Designing an antibody Fv against a VapC family toxin

This site on a VapC family toxin, from a type II toxin-antitoxin system of a Deltaproteobacteria bacterium, mixes acidic and basic side chains with nonpolar patches and exposed backbone. An antibody must cover the greasy parts while finding partners for the polar groups it buries. All structures and binding effects here are calculated estimates that experiments would have to confirm.

Target: MDRRVTSRWLFDTSVYVAVLRDEAFAREFRPRYLRDIPHTHFSSVVAQELLAGARTPRHERQAGALYEPFERARRFVTPSHRVWKETGTLLAALARKQPRLRSKLARGFLNDVLIALSARGIGAAVVTRNGEDFRLIQQFRTFGLDVI

Starting Fv: VH: DVQLQESGPSLVKPSQTLSLTCSVTGDSITSSYLSWIRKFPGNRLEYMGYVSSDDIPFYNPSLKSRISITRDTSKNQYYLDLNSVTTEDTATYYCANSNLRYWGQGTLVTVSA VL: DIVLTQSPATLSVTPGNSVSLSCRASQSIGWSLHWYQQKSHESPRLLIKAASTRMSGIPSRFSGSGSGTDFTLSINSVETEDFGMYFCQQTFNGLFTFGGGTKLEIK

Structure prediction before any mutation:
Amino acid sequence: MDRRVTSRWLFDTSVYVAVLRDEAFAREFRPRYLRDIPHTHFSSVVAQELLAGARTPRHERQAGALYEPFERARRFVTPSHRVWKETGTLLAALARKQPRLRSKLARGFLNDVLIALSARGIGAAVVTRNGEDFRLIQQFRTFGLDVI
Amino acid sequence: DVQLQESGPSLVKPSQTLSLTCSVTGDSITSSYLSWIRKFPGNRLEYMGYVSSDDIPFYNPSLKSRISITRDTSKNQYYLDLNSVTTEDTATYYCANSNLRYWGQGTLVTVSA
Amino acid sequence: DIVLTQSPATLSVTPGNSVSLSCRASQSIGWSLHWYQQKSHESPRLLIKAASTRMSGIPSRFSGSGSGTDFTLSINSVETEDFGMYFCQQTFNGLFTFGGGTKLEIK
């Protein structure tokens, strides 16, 4: 048995938002979540997105309930200096290859690149409800992707 | 309750363009994408590509510049065009949703003189 | 370019017996390997996502295991409805290549 437990999964913000706001999805996803949690890491990028979207103290507590167990278990993933550098390189390459995406690259794509490259760095697959941006990133860097 | 259906000609002559339509019901394509996949005689599957909601394509390199995938959001339809076909393009063509969970029934296209 | 090699190409089994189908990737793909079943005159059906996640409505006799380069689909106590083609597929590089398939047939 490998004593170094590595994450198999890194859920993006779309998954956690759906868990918090869609009761049918949360019920359907719960068995997978409980089975997979020992092999899951939590992205600091995802945590900041959940907190930035919290409009009330109740929303903030709900977000904390999702990520705080991973803090205690030391299973948080924060983009390294190397991941930040690769993100910059990737964004520049995409902007040159697809000029029509420049406004998108300036506003929100950064976080998806950070999430994907963080997952790549730990050998995890990104799990997302919105795979389109991650498919664009896959044109430049390989990483596991599970669109649910 | 997402339903996908391929339509188009069942016979195409070599050197012509193969054109297929995928019609989607039970969902809107404005925020998602569809993939095209084909199955050759002999049961080999090939992922062909898709187009993003920003109309940025991803195509299998083996199809080079012969492939074009487009969409019409007002009709909830995706289109596949494959140029300069040969008999090696004879296959059953499928459309499928982004996570390949829902597939159309498939349409057999034969390329022959 | 990620190549998926499935073996055996054909697997003959008597109903009630158990089988394992192999898929090997040309490079490590983590857990980004998915399994499909295709019966005659039907569209492919997704059985297992991400190496081991059984889809809703798929019988518990189907299970998936493995990671990295070596993956296995197991079918306990094969039933007559299980005969057909089985494909693996990867989502590690966006090309989404498929394996060549394993035909499961009655012995």

Numbering is sequential along each chain, not by an antibody convention. Binder residues are marked VH or VL, and unmarked residues belong to the target. Each design is made from, and compared with, the current lead, initially the starting Fv.

Design 1. VL W31 in CDR-L1 lies against S7, R8 and W9, and VL F96 in CDR-L3 against R135. What follows from W to R at position 31 and F to L at position 96? Prediction: Predicted binding is stronger, and this becomes the current lead. The arginine hydrogen-bonds to S7 while still lying against W9, and the leucine keeps contact with R135. CDR-L3 gains backbone hydrogen bonds to R135, Q138 and Q139, although some VH contacts go. A better-seated loop may explain the gain, but neither replacement can be credited alone.

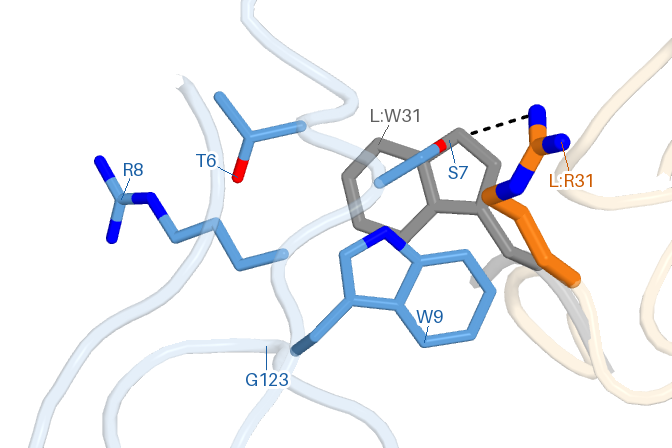
VL W31R near target S7, R8 and W9, with the old side chain gray, the new one orange and target residues blue. These views use one predicted model apiece and draw its polar contacts as dashes; the text follows the consensus of the predictions, so the two can differ.

Design 2. VL T53 in CDR-L2 hydrogen-bonds to R35. What does T to W at position 53 do? Prediction: It is predicted to improve binding and is carried forward. The hydrogen bond goes, but the indole spreads across E28, F29, R32 and I148. Covering nonpolar side chains and the aliphatic stems of charged ones probably outweighs that loss.

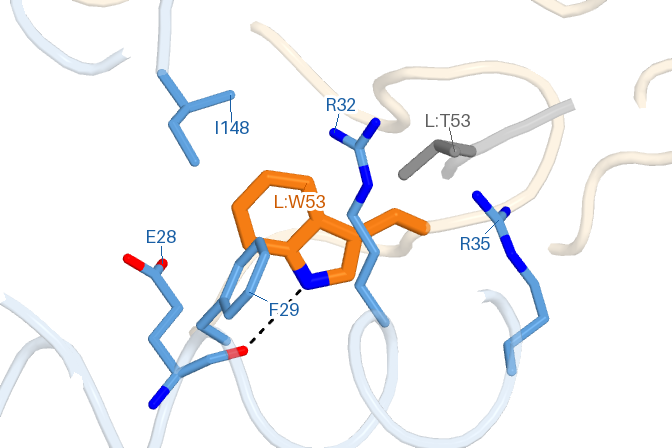
VL T53W with target E28, F29, R32, R35 and I148.

Design 3. VH D54 in CDR-H2 touches L101 and forms a salt bridge with K104, but sits near the like-charged E132. VL W53 covers the patch around F29. How does D to S at VH position 54 fare with W to T at VL position 53? Prediction: Predicted binding is weaker, so the current lead stays. Both small side chains only graze the target. Any relief of repulsion from E132 apparently fails to repay the lost salt bridge and ring contacts.

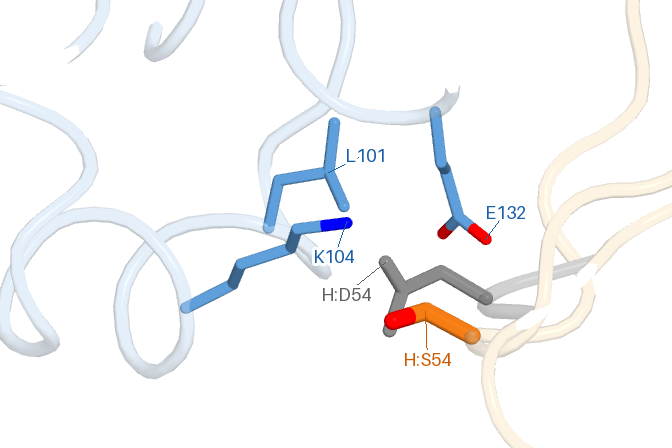
VH D54S with target L101, K104 and E132.

Design 4. VH T30 in CDR-H1 brushes I148, while VH S53 in CDR-H2 hydrogen-bonds to E132 through both backbone and side chain. What about T to I at position 30 and S to D at position 53? Prediction: Predicted binding is greatly reduced, and the pair is dropped. The complex cannot be modelled reliably, so new contacts are unknown. Swapping a hydrogen-bond donor for a negative charge beside E132 is a plausible cause, though the isoleucine may contribute.

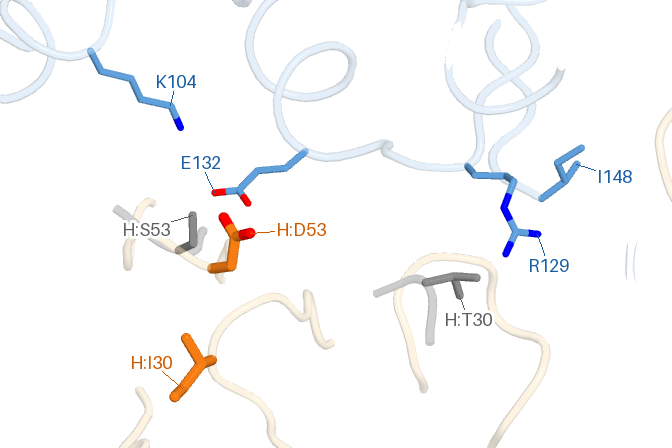
VH S53D and T30I laid onto the earlier design's pose, with target K104, R129, E132 and I148.

Design 5. VH R101 in CDR-H3 forms a salt bridge with E28, VL S28 in CDR-L1 grazes V5, and VL W53 covers the F29 patch. What comes of R to I at VH position 101, S to G at VL position 28 and W to Y at VL position 53? Prediction: Together they are predicted to impair binding and are not kept. The isoleucine and glycine make no lasting contact. The tyrosine lies against W9, R32, R35 and D36, hydrogen-bonding to the last. Leaving F29 and I148 could be costly, as could losing the salt bridge.

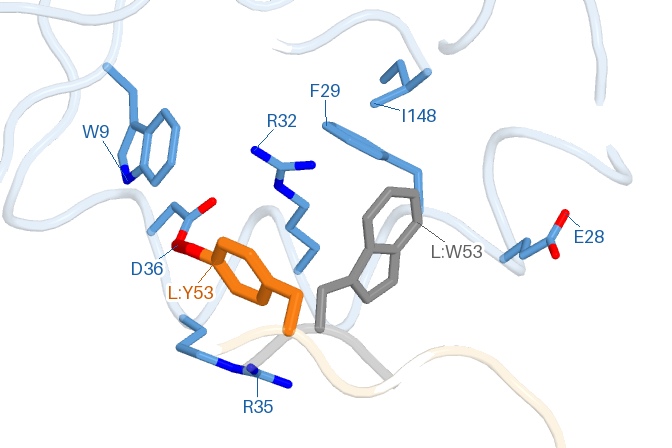
VL W53Y with target W9, E28, F29, R32, R35, D36 and I148.

Design 6. VH D54 pairs with K104, VH F58 in CDR-H2 rests on L136 and Q139, and VL W53 covers the F29 patch. What is the effect of D to S at VH position 54, F to Y at VH position 58 and W to I at VL position 53? Prediction: Predicted binding is much weaker, and the current lead stands. The serine loses the salt bridge, the tyrosine retains only Q139, and the isoleucine only R32. Framework residue VL K49 also ends up near the like-charged R32. These losses probably add up.

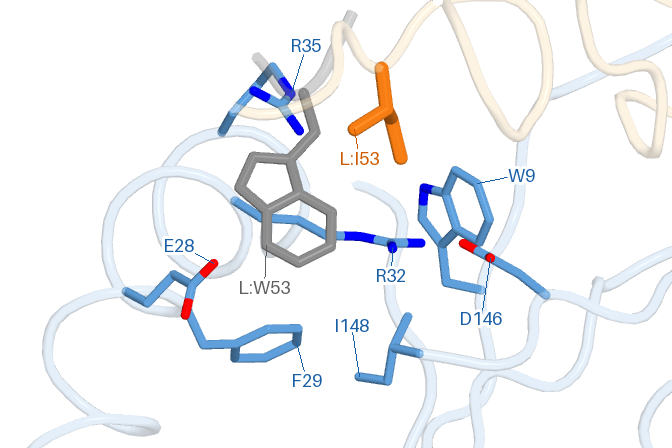
VL W53I with target W9, E28, F29, R32, R35, D146 and I148.

Design 7. VH Y50 in CDR-H2 lies against R135, and VL G94 in CDR-L3 lightly touches Q138 and Q139. How do Y to L at VH position 50 and G to D at VL position 94 affect the complex? Prediction: They are predicted to impair binding severely and are discarded. No dependable arrangement of the complex emerges. The arginine may need its aromatic neighbor, or the loop may need glycine's small size and flexibility.

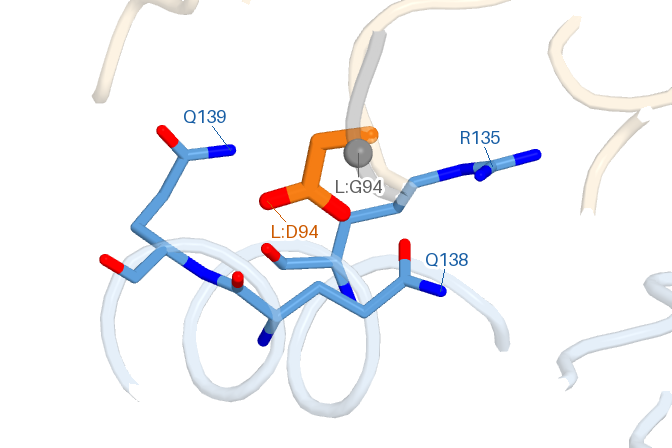
VL G94D laid onto the earlier design's pose, with target R135, Q138 and Q139.

Design 8. VH I29 in CDR-H1 only skims R129, as VL S28 does V5. What happens with I to M at VH position 29 and S to G at VL position 28? Prediction: Predicted binding is essentially unchanged, and the current lead is retained. Neither new residue holds a contact, so both positions seem peripheral. The glycine is therefore an unlikely cause of the loss in design 5.

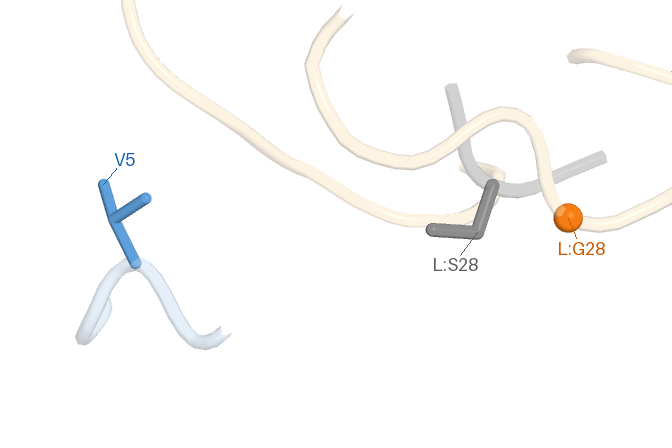
VL S28G with target V5.

Design 9. VL W53 spans E28, F29, R32 and I148. What does W to I at position 53 do on its own? Prediction: Predicted binding is reduced, so tryptophan stays. Isoleucine just grazes R32, R35 and D146, and VL K49 loses its hydrogen bond to the V147 backbone. Hydrophobicity alone seems insufficient without the reach of a broad, flat ring.

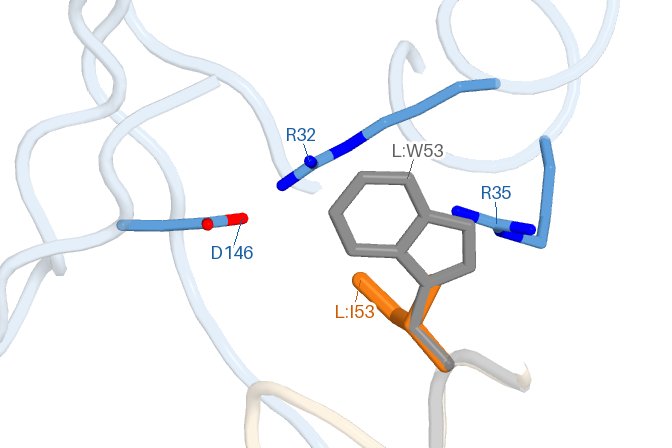
VL W53I with target R32, R35 and D146, the old binder laid onto the new pose.

Design 10. In CDR-H1, VH S32 brushes E132, while VH Y33 lies against E132 and R135 and hydrogen-bonds to the latter. VL S32 in CDR-L1 skims A125, G144 and L145. What results from S to T at position 32 of both chains, with Y to F at VH position 33? Prediction: Predicted binding is improved, making this the current lead. VH T32 presses against E132 and hydrogen-bonds to it. VH F33 gives up its hydrogen bond but adds G131 to its contacts. VL T32 settles against G144, and VL R31 gains a salt bridge with D36. The added methyl groups may fill small gaps, though no replacement is tested separately.

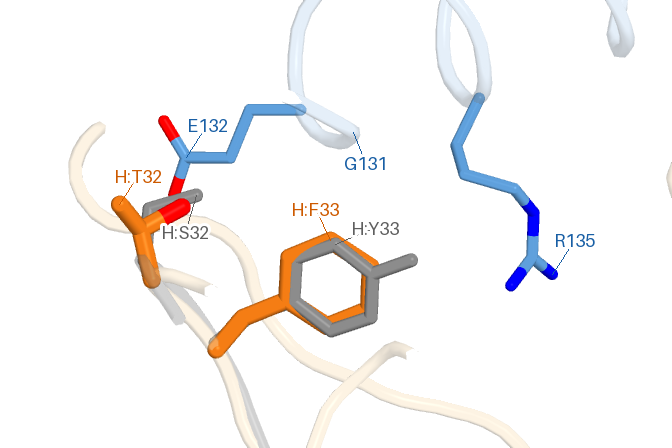
VH Y33F and S32T with target G131, E132 and R135.

Design 11. VL S56 in CDR-L2 touches E28 and hydrogen-bonds to it through backbone and side chain. How does S to K at position 56 fare? Prediction: Predicted binding is about the same, and serine is kept. Despite its opposite charge, the lysine hardly reaches E28. The salt bridges of VH R101 and VL R31 disappear, perhaps offset by new contacts with L136, L145 and V147.

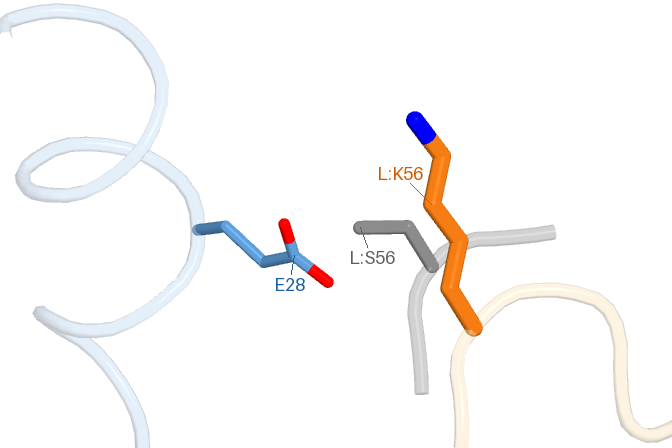
VL S56K with target E28.

Design 12. VH R101 forms its salt bridge with E28. What follows from Y in its place, that is, R to Y at position 101? Prediction: The replacement is predicted to impair binding and is set aside. Tyrosine finds no steady partner, and VL W53 loses a hydrogen bond to the E28 backbone. The positive charge probably helps hold this edge of the interface.

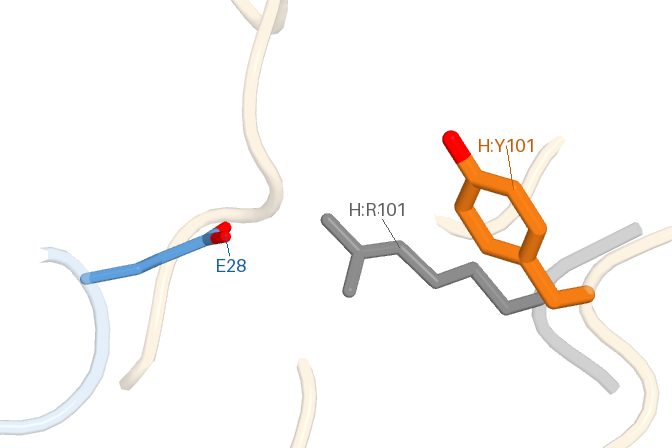
VH R101Y with target E28.

Design 13. VH F33 covers G131, E132 and R135, and VL I29 in CDR-L1 brushes V5. VL F92 in CDR-L3 rests on V5, T142 and G144, sharing a backbone hydrogen bond with G144. What do F to L at VH position 33, I to V at VL position 29 and F to P at VL position 92 bring? Prediction: Predicted binding is far weaker, and none is adopted. The leucine keeps only E132, while the valine and proline make no persistent contact. Proline lacks both an aromatic ring and a backbone NH, making it a likely contributor alongside the ring lost beside R135.

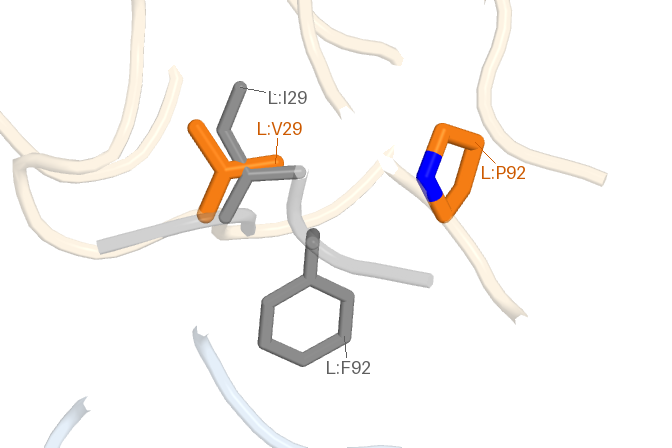
VL F92P and I29V, the old binder laid onto the new pose, with no target residue close enough to be drawn.

Design 14. VH R101 pairs with E28 in the current lead. What is the result of R to V at position 101? Prediction: Predicted binding is weaker, so arginine remains. Valine makes no stable contact, and VL W53 and VL S56 lose their hydrogen bonds to E28. As with tyrosine, removing the charge seems to loosen this region. The salt bridge may not be the whole explanation, since design 11 loses it without a net penalty.

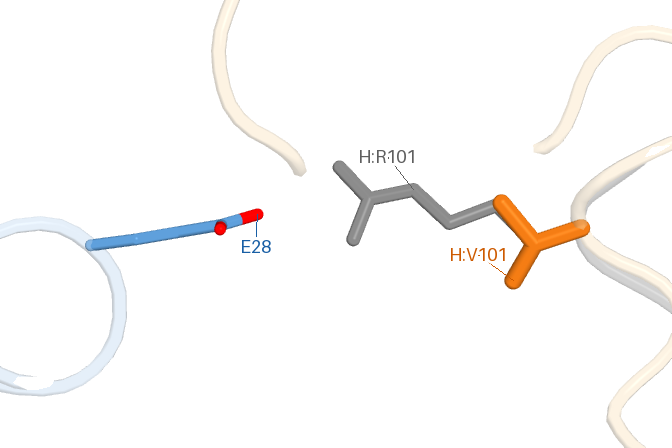
VH R101V with target E28.

Design 15. VH D55 in CDR-H2 hydrogen-bonds to R100 through its backbone, and VL S56 engages E28. What about D to Y at VH position 55 and S to L at VL position 56? Prediction: Predicted binding is practically unchanged, and the current lead stays. Both backbone hydrogen bonds survive, and the leucine still touches E28. These positions probably tolerate replacement because their main-chain contacts do not need a particular side chain.

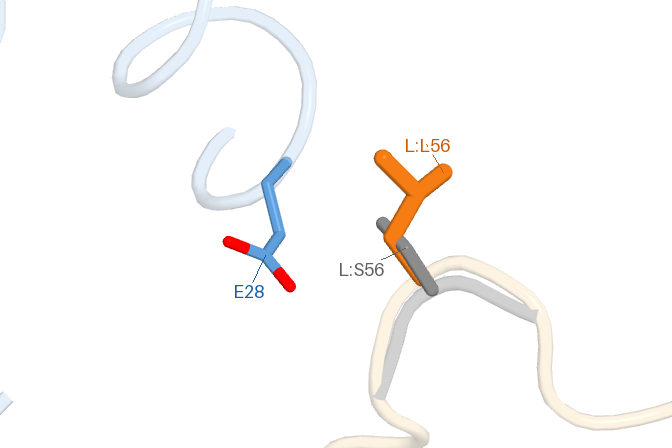
VL S56L with target E28.

The best overall is design 10, which combines the replacements from designs 1, 2 and 10. Its modelled interface is confident, and its predicted binding is much stronger than that of the starting Fv.

Final Fv: VH: DVQLQESGPSLVKPSQTLSLTCSVTGDSITSTFLSWIRKFPGNRLEYMGYVSSDDIPFYNPSLKSRISITRDTSKNQYYLDLNSVTTEDTATYYCANSNLRYWGQGTLVTVSA VL: DIVLTQSPATLSVTPGNSVSLSCRASQSIGRTLHWYQQKSHESPRLLIKAASWRMSGIPSRFSGSGSGTDFTLSINSVETEDFGMYFCQQTFNGLLTFGGGTKLEIK

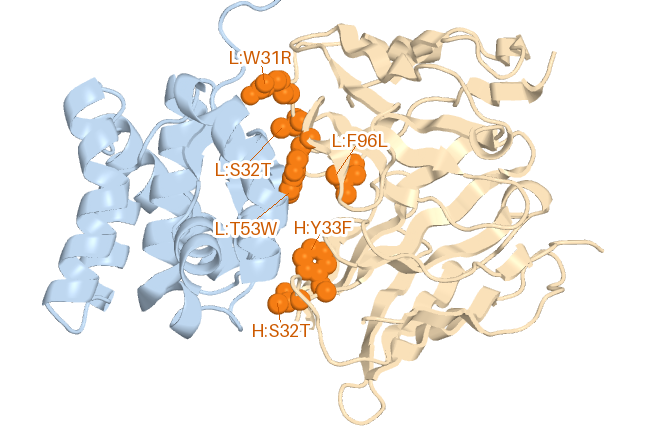
The whole final complex, with the target pale blue, the binder pale orange and side chains that differ from the start as orange spheres.

The predictions favor tryptophan at VL position 53 to cover E28, F29, R32 and I148, and arginine at VH position 101 facing E28. These have the clearest support, from single replacements. Evidence from combined changes favors small hydroxyl side chains at VH positions 32 and 53 beside E132, aromatic rings at VH positions 33 and 50 against R135, and aspartate at VH position 54 near K104. It also favors VL R31 near S7 and D36, VL T32 and VL F92 against G144, flexible VL G94, and VL L96 beside R135.

VL positions 28 and 56 and VH positions 29 and 55 appear tolerant of the replacements tried. The predictions argue against smaller side chains at VL position 53 and neutral ones at VH position 101. Less certainly, they warn against adding an acid beside E132, removing the rings around R135, and placing proline at VL position 92 or aspartate at VL position 94.